The target is F-box only protein 39-like, from Camelus: MEQSSQSQHLCPHLSSPLALFQKLTFEFNNNHESLDEELHLLILSCRKLFYFKIWAFLDVKFVERILKSQEEGQCALRTLKVRIYTNRCETNEEDRTLREIYRKYRKLIDSELNYFVIAYPMM

The starting binder is a nanobody, numbered sequentially along its chain: EVQLVESGGGLVQAGGSLRLFCAASGFTLSNAIVAWLRQAPGKRREWVALIVSAGLTSYADSVKDRFTISRDNAKNTVSLQMNSLKPEDTAIYFCARLVSVGSWLWGQGTQVTVSS

Modelled complex:
């Protein structure tokens, strides 16, 4: 239990309620700040989350981070849909890395996920 | 010292609109993940909307296209614009800020009542 001087009060038994975040969908935003760590923290903090969809400027390693967390039992997604925009006119490096990630986690993906991950070039 | 305070709740007729505010003191919301949740009498608390530091938003299916979450960094607030309100939207609305993995700071809540 966290002991802090936060407002209101922290109820020791009040954790993530069952009906909290089961699905998260983020529509495209052209913000160029790195969201990778923040979104990973969010996914780990939503224990009932089974559906995650995002379309944003992201590093492809964001996908690997999520898959590693699921392999370690830190999340239990059933659907992972990620559309990654790059800041380049081509996606060759991203495509190669995404194929390597898929190969590394193939058993997990094929057995547990509705998986759609793709990189888009900057138009 | 560190707290979230919701305001803007009240009684509104079905089809009407209402704007809720979540104000932070003792910390800034500009880099925070902030969510709105609601709890109707006798029901489990459910999420409504969420905003991340970069302004990306996510909504529950039941409120999508009717509710809009936004952040005002100058006022250190997050708001929830609620349009086309239905009696089913009647609930206590809470804002919450993600502090660390699995740990959320909650406000006291504000009552919204939608009459038919």
């Amino acid at each position: 239990m966290e002991q802090s001087s936060q407002s209101q009060h922290l109820c020791p038994h009040l954790s993530s309620p069952l009906a909290l975040f089961q699905k998260l969908t983020f529509e495209f935003n052209n913000n160029h700040e790195s969201l990778d760590e923040e979104l990973h923290l969010l996914i780990l903090s939503c224990r009932k989350l089974f559906y995650f969809k995002i379309w944003a400027f992201l590093d492809v390693k964001f996908v690997e981070r999520i898959l590693k967390s699921q392999e370690e039992g830190q999340c239990a997604l059933r659907t992972l849909k990620v559309r990654i925009y790059t800041n380049r006119c081509e996606t060759n490096e991203e495509d190669r890395t995404l194929r390597e990630i898929y190969r590394k986690y193939r058993k997990l993906i094929d057995s547990e996920l509705n998986y759609f991950v793709i990189a888009y070039p900057m138009m | 010292e560190v707290q979230l305070v919701e305001s803007g709740g009240g009684l509104v007729q079905a089809g009407g609109s209402l704007r809720l505010f979540c104000a932070a003191s003792g910390f800034t919301l500009s880099n925070a993940i902030v969510a709105w949740l609601r709890q109707a009498p006798g029901k489990r608390r459910e999420w409504v909307a969420l905003i991340v530091s970069a302004g990306l938003t996510s909504y529950a299916d039941s409120v999508k296209d009717r509710f809009t979450i936004s952040r005002d960094n100058a006022k250190n607030t997050v708001s929830l614009q609620m349009n086309s309100l239905k009696p089913e939207d009647t609930a206590i609305y809470f804002c919450a800020r993600l502090v660390s993995v699995g740990s959320w700071l909650w406000g006291q809540g504000t009552q919204v009542t939608v009459s038919s």

Every structure and every effect on binding described here is computed, not measured.

## Mutant 1

Does the T57S, V101T, L105T mutant show enhanced affinity over the template, which for now is the starting design?

Prediction: No, comparable. In CDR3, Val101 lies against target Leu41 and Leu44, while the more polar threonine keeps only Leu44. Binder position 57 only grazes the target and 105 makes no lasting contact, so little seems to be at stake. The template is unchanged.

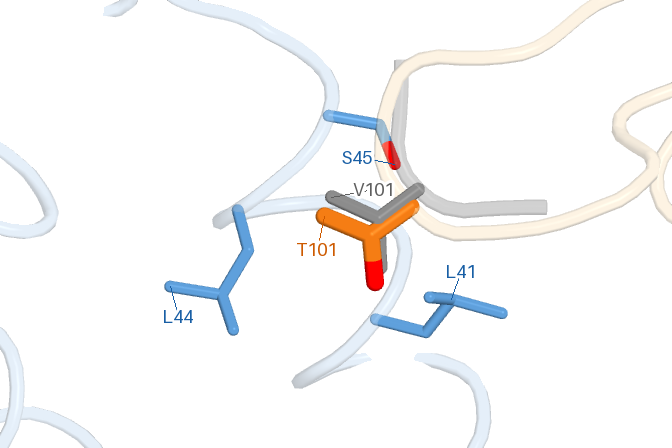
V101T near target Leu41, Leu44 and Ser45, with the old side chain gray, the new one orange and target residues blue. These views use one predicted model apiece and draw its polar contacts as dashes; the description keeps to bonds found in a majority of the models.

## Mutant 2

Which binds the target more tightly, the V52I, L56Y mutant or the template?

Prediction: The mutant, which becomes the template. In CDR2, Ile52 keeps valine's contact with target Phe26 and adds Leu35. Tyr56 also touches Leu35, trades Phe26 for Phe28 and Asn30, and hydrogen-bonds to Glu33 and the Asn29 backbone. A ring with a polar tip plausibly suits this partly hydrophobic, partly polar patch. The pose shifts, giving binder Trp104 a hydrogen bond to the target's Ser45 backbone and costing binder Lys64 its salt bridge to Glu27.

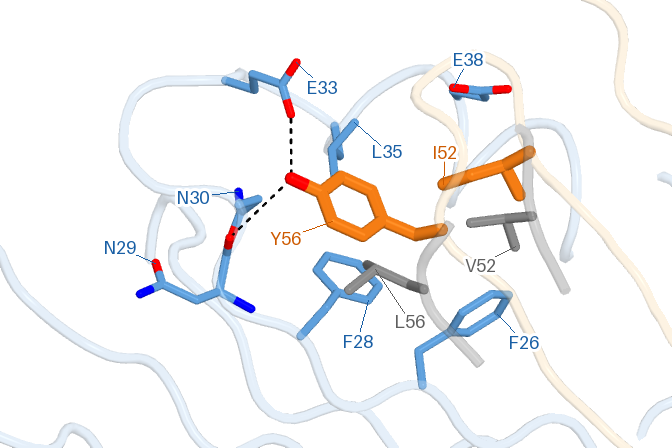
L56Y and V52I among target Phe26, Phe28, Asn29, Asn30, Glu33 and Leu35.

## Mutant 3

Do L50V, A54T, V101T and W104S together sacrifice binding strength?

Prediction: Yes, a great deal. Binder Leu50 spans target Phe21, Phe26 and Leu42, but valine reaches only Phe21. Trp104 rests on Phe21 and Leu42, whereas serine meets Pro17 in a shifted pose. Thr101 lets go of target Leu41 and Leu44. The lost hydrophobic packing probably outweighs Thr54's closer fit against target Glu33 and Leu35, and the template stays.

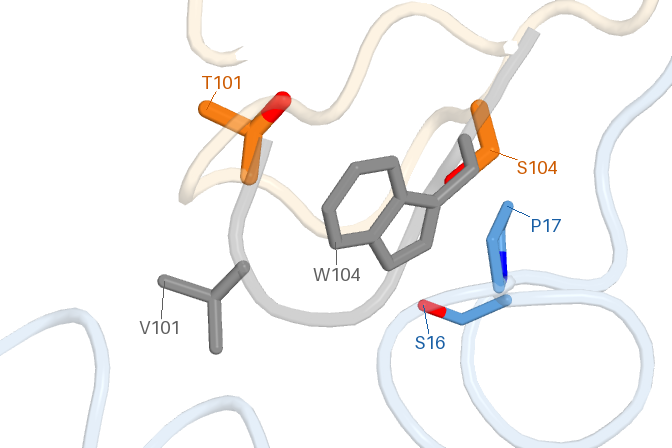
W104S and V101T near target Ser16 and Pro17, with the old binder laid onto the new pose.

## Mutant 4

How does the pair I52V, W104L rate as a modification to binding?

Prediction: Very harmful, most likely. Leu104 gives up tryptophan's contacts with target Phe21, Leu42 and Ser45, and merely brushes Leu10 and Pro17. Val52 trades target Leu35 for Glu38, the pose moves, and binder Tyr56 loses its bond to Glu33. Hydrophobicity alone may not replace a broad ring at 104, though undoing V52I could share the blame.

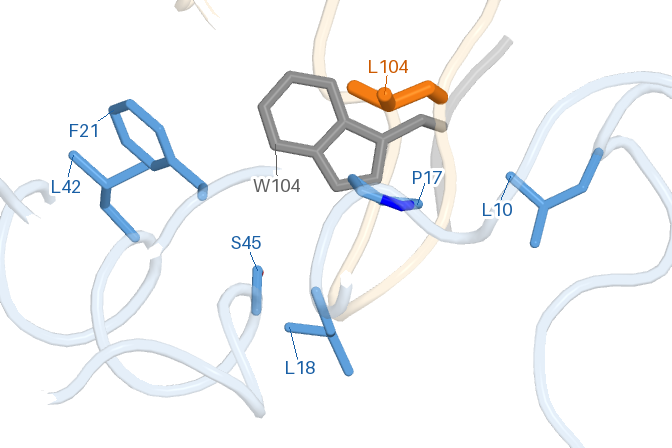
W104L with target Leu10, Pro17, Phe21, Leu42 and Ser45.

## Mutant 5

Do I52M and W104V affect how the binder binds?

Prediction: They seem to: binding weakens. Flexible Met52 extends beyond target Phe26 and Leu35 to Phe28, Glu38 and Leu39. Val104, however, leaves Phe21 and Leu42 for Pro17 and Leu18, and the shifted pose breaks the salt bridge from binder Asp61 to target Lys23. Losing tryptophan is the common thread with mutants 3 and 4, so it is the likelier cause.

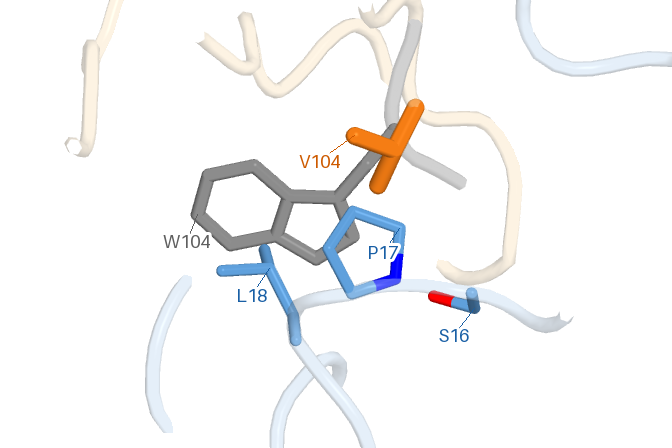
W104V near target Ser16, Pro17 and Leu18, with the old binder laid onto the new pose.

## Mutant 6

Does the T57P, V99L, V101I, S103N mutant show enhanced affinity over the template?

Prediction: Yes, enhanced, and all four substitutions are carried forward. Ile101 touches target Leu41 and Leu44 just as valine does, Pro57 still skims Thr25 and Phe26, and binder positions 99 and 103 make no stable contact. Elsewhere, binder Ile52 gains target Phe28 and Leu39. Proline may stiffen CDR2, but the contacts do not reveal which substitution helps.

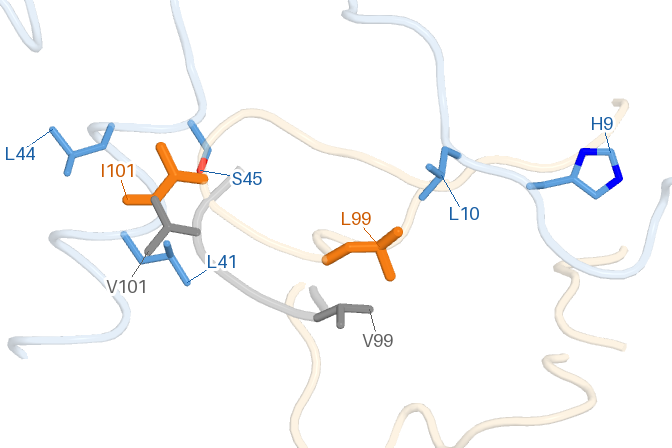
V101I and V99L with target His9, Leu10, Leu41, Leu44 and Ser45.

## Mutant 7

Which holds the target more tightly, the A54G, G102P mutant or the template?

Prediction: The template does. Glycine at 54 removes the methyl group that touches target Leu35. In CDR3, the Gly102 backbone hydrogen-bonds to target Ser45, and proline loses that bond. Its rigid ring may also reshape the loop, since binder Leu98 leaves target Leu41 and binder Trp104 leaves Leu42.

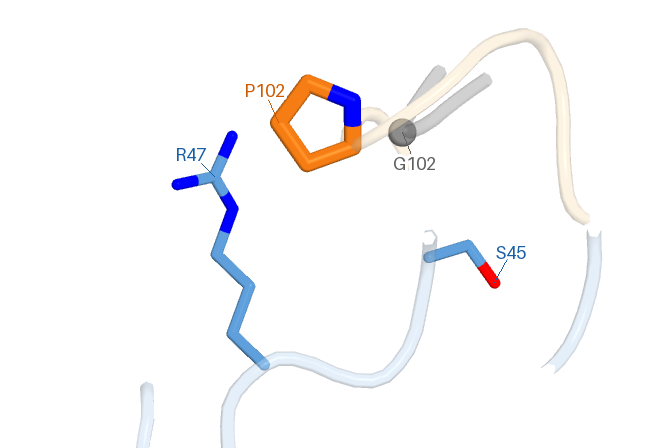
G102P beside target Ser45 and Arg47.

## Mutant 8

Does combining L50W, G102Q and W104M sacrifice binding strength?

Prediction: Yes, severely, and the mutant has no reliable modelled pose. In the template, Leu50 fits against target Phe21, Phe26 and Leu42, Gly102 bonds to Ser45, and Trp104 touches Leu42. Tryptophan may be too bulky at 50 while methionine offers too little surface at 104, but without a pose this remains a guess.

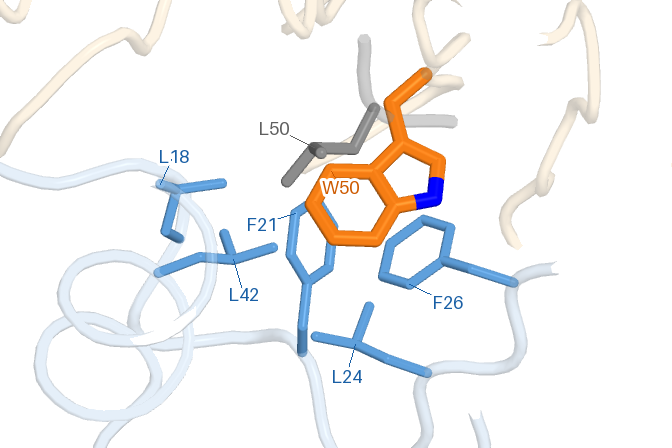
L50W with target Leu18, Phe21, Leu24, Phe26 and Leu42.

## Mutant 9

How should S58D, I101L and G102L together be rated for binding?

Prediction: Strongly harmful, most likely. Asp58 keeps serine's hydrogen bond to the target's Thr25 backbone and its Phe26 contact, and adds Leu24. Leu101 keeps target Leu41 and Leu44, while Leu102 retains the Ser45 bond and reaches Arg47. These contacts hardly explain the drop. Binder Asp61 does lose its salt bridge to Lys23, and a charge at 58 may be costly against hydrophobic neighbours.

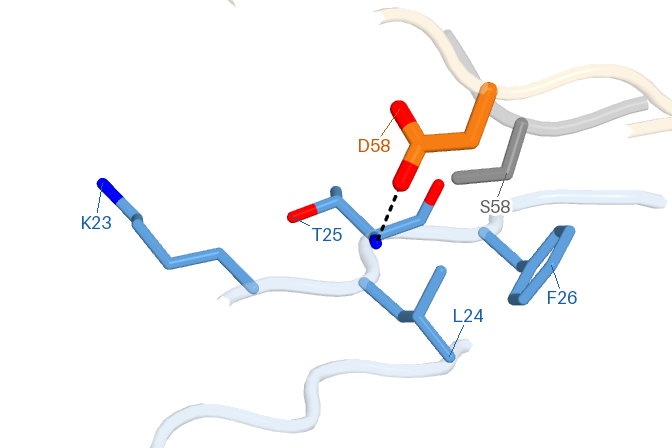
S58D beside target Lys23, Leu24, Thr25 and Phe26.

## Mutant 10

Do S58H and S100G make a difference to binding?

Prediction: They seem to: binding weakens sharply. Histidine abandons serine's partners, target Thr25 and Phe26, to lean on Phe21 and Leu24 and bond to the Lys23 backbone. Binder Ile52, Tyr56 and Asp61 lose target Leu39, Leu35 and Lys23, respectively. Position 100 only brushes the target either way, so the bulkier residue at 58 is the main suspect.

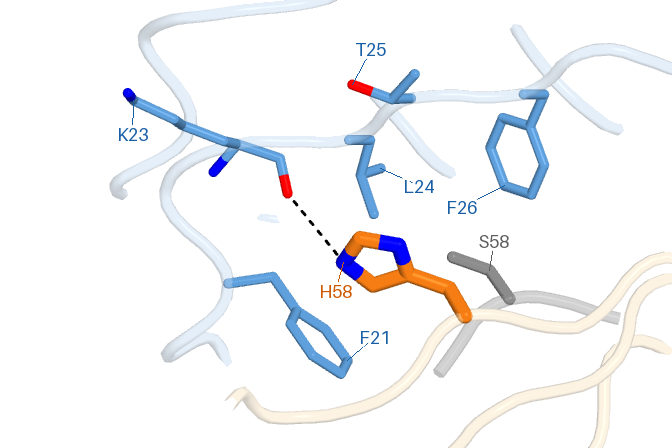
S58H with target Phe21, Lys23, Leu24, Thr25 and Phe26.

## Mutant 11

Does the A54I, S58T mutant show enhanced affinity over the template?

Prediction: No, diminished. Ile54 adds target Phe28 and Asn30 to alanine's Leu35 contact, and Thr58 keeps serine's partners. Yet binder Ile52, Tyr56 and Asp61 suffer the same losses as in mutant 10. Ile54 may compete with Tyr56 for one patch, or threonine's extra methyl may crowd the target strand.

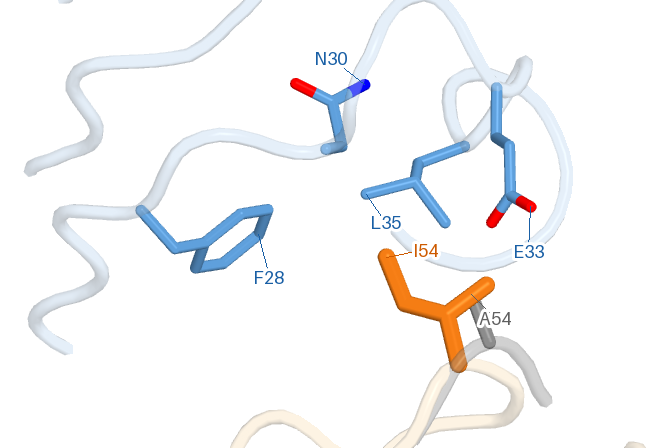
A54I near target Phe28, Asn30, Glu33 and Leu35.

## Mutant 12

Between the S53R, L98I, G102S mutant and the template, which binds more tightly?

Prediction: The mutant, which takes over as the template. Arg53 keeps the backbone hydrogen bond to target Glu38 and replaces serine's side-chain bond with packing and a salt bridge. The pose shifts: position 98 leaves target Leu41 and Ser45 for Pro17, Leu18 and Phe21, and Ser102 gives up glycine's Ser45 bond. Binder Ala96 and Ile101 also reach Pro17 and Leu18, respectively, while binder Ile33 and Leu50 release Leu42. This hydrophobic patch may seat CDR3 better, although no substitution is tested alone.

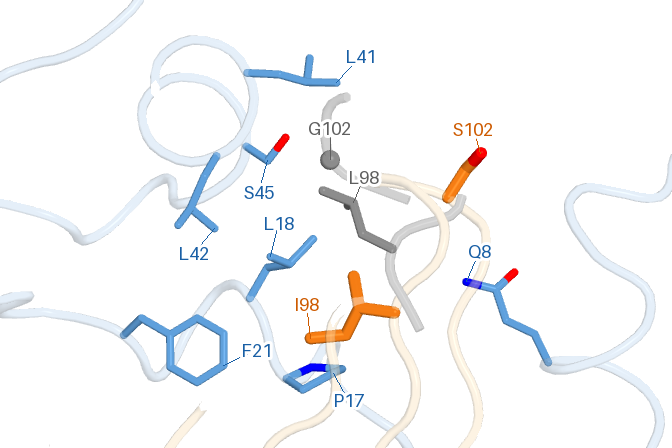
L98I and G102S with target Pro17, Leu18, Phe21, Leu41, Leu42 and Ser45.

## Mutant 13

Do Y56F, P57Y, R97L and L105F cost binding strength?

Prediction: Yes, heavily. Phe56 keeps tyrosine's packing on target Phe28, Asn30 and Leu35, but lacks the hydroxyl that bonds to Glu33. Binder positions 57, 97 and 105 have little or no target contact before or after. The missing hydrogen bond is the clearest change, though altered loop shapes could contribute.

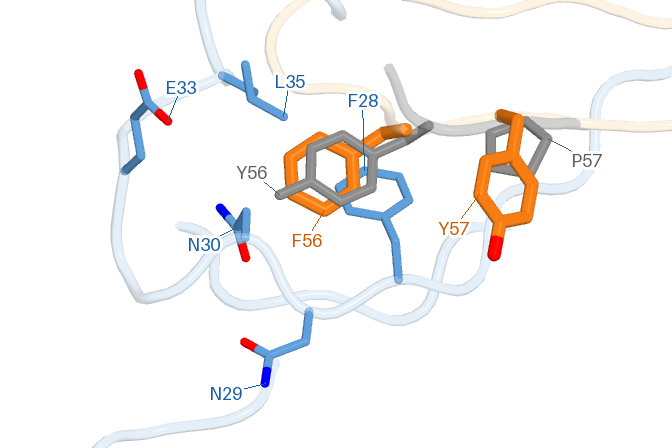
Y56F and P57Y with target Phe28, Asn29, Asn30, Glu33 and Leu35.

## Mutant 14

How does the set A35Y, L50M, P57V rate as a change to binding?

Prediction: Very harmful, most likely. Binder Ala35, in CDR1, touches target Phe21, but tyrosine meets Leu42 instead. Met50 keeps Phe26 and swaps Phe21 and Leu24 for Leu42, while Val57 loses proline's faint contact. The pose shifts and binder Arg53 loses its backbone bond to Glu38. A large ring at 35 probably leaves too little room for target Phe21.

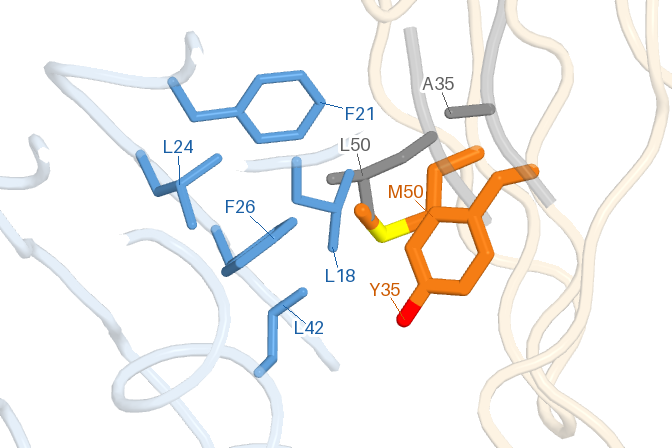
L50M and A35Y with target Leu18, Phe21, Leu24, Phe26 and Leu42.

## Mutant 15

Do R53Q and Y59I affect binding?

Prediction: They don't appear to, so the template stands. Gln53 loses arginine's packing and salt bridge with target Glu38 but keeps the backbone hydrogen bond. Binder position 59 grazes Thr25 in both forms. This suggests that the charge at 53 is dispensable, and cautions against crediting it for mutant 12.

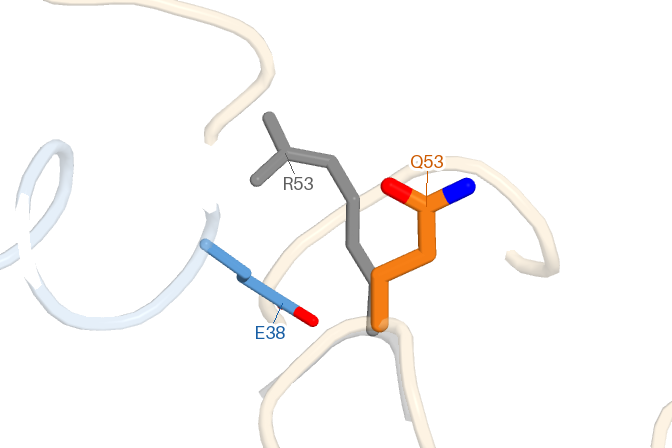
R53Q beside target Glu38.

## Mutant 16

Does the S58D, Y59F, S100N mutant have enhanced affinity over the template?

Prediction: No, diminished. Asp58 retains serine's contacts, adds packing on target Leu24 and Thr25, and makes a further hydrogen bond to Thr25. Phe59 and Asn100 have at most fleeting contact, like the residues they replace. As in mutant 9, the cost of shielding a charge from water may exceed what the new contacts repay.

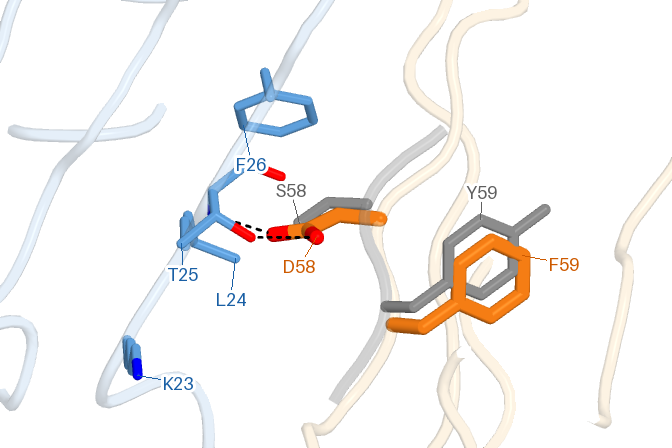
S58D and Y59F near target Lys23, Leu24, Thr25 and Phe26.

## Mutant 17

Which is the tighter binder, the A54D, S102E mutant or the template?

Prediction: The template. Ala54 lightly touches target Glu33, Leu35 and Glu38, and Ser102 brushes Ser4, while neither acidic replacement holds any contact. Binder Arg53 loses its backbone bond and packing with Glu38 and pairs with Glu33, and binder Ile101 loses Leu18. Repulsion between Asp54 and the target's glutamates is a plausible cause.

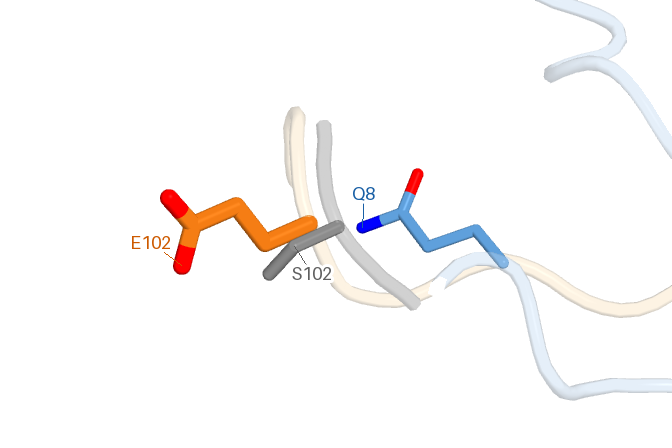
S102E near target Gln8.

## Mutant 18

Do A35L and P57A sacrifice binding strength?

Prediction: Yes, by a wide margin. Binder Leu35 adds target Pro17 and Leu18 to alanine's Phe21 contact, but binder Ile98 loses Phe21, Ile101 loses Leu18 and Trp47 loses Leu24. Leucine seems to displace its neighbours, again suggesting limited room at 35. Ala57 skims the target as proline does, though it may loosen CDR2.

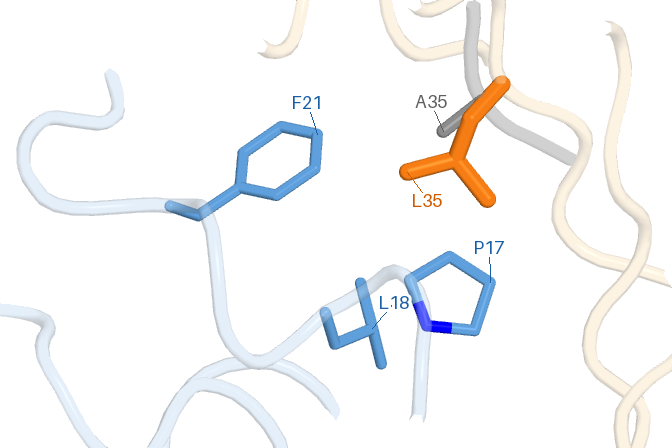
A35L against target Pro17, Leu18 and Phe21.

## Mutant 19

How do S58A and N103D rate as modifications to binding?

Prediction: Neutral, most likely, and the template is retained. Ala58 still rests on target Phe26 but cannot make serine's hydrogen bond to the Thr25 backbone. Binder position 103 has no lasting contact in either form. Since every larger residue tried at 58 appears in a weaker mutant, small size probably matters more than the hydroxyl.

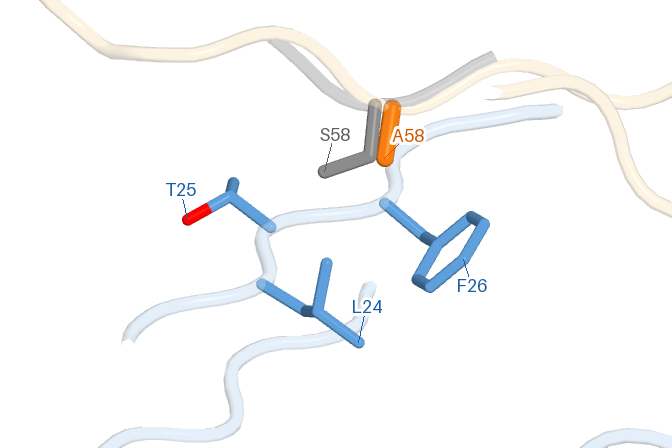
S58A beside target Leu24, Thr25 and Phe26.

## What the predictions favor

The best design is mutant 12, which carries V52I, S53R, L56Y, T57P, L98I, V99L, V101I, G102S and S103N. It has a confidently modelled interface and is predicted to bind far better than the start.

Its sequence is: EVQLVESGGGLVQAGGSLRLFCAASGFTLSNAIVAWLRQAPGKRREWVALIIRAGYPSYADSVKDRFTISRDNAKNTVSLQMNSLKPEDTAIYFCARILSISNWLWGQGTQVTVSS

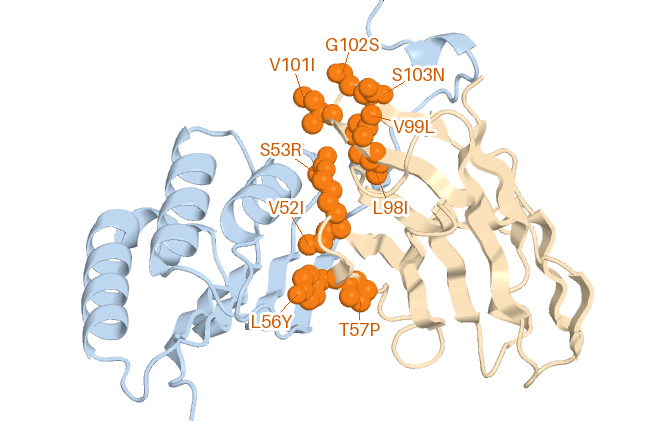
The final complex, with the target pale blue, the binder pale orange and side chains that differ from the start as orange spheres.

The predictions favor close hydrophobic cover of target Pro17, Leu18, Leu20, Phe21, Leu24 and Phe26. Binder Leu50, Ile52, Ile98 and Ile101 supply it with aliphatic side chains, supported by framework Leu37, Arg45, Trp47 and Trp106. Tryptophan is favored at 104, where it finally lies on target Gln8, Ser15, Ser16 and Pro17, although its replacements are tested only before that move.

Around this core, the predictions favor tyrosine at binder position 56, packing on target Phe28, Asn30 and Leu35 while bonding to Glu33. Arginine or glutamine serves at 53, with its backbone bonded to target Glu38, and binder Asp61 pairs with target Lys23. Small residues suit the tight spots: alanine at 35 and 54, and serine or alanine at 58.

Because the substitutions come in groups, each lesson is an inference. The patterns to avoid are bulk at binder positions 35 and 58, acidic residues at 54 and 58, and loss of Leu50, Pro57, Trp104 or the Tyr56 hydroxyl. A larger side chain that gains contacts often costs its neighbours theirs, and is then predicted to bind more weakly.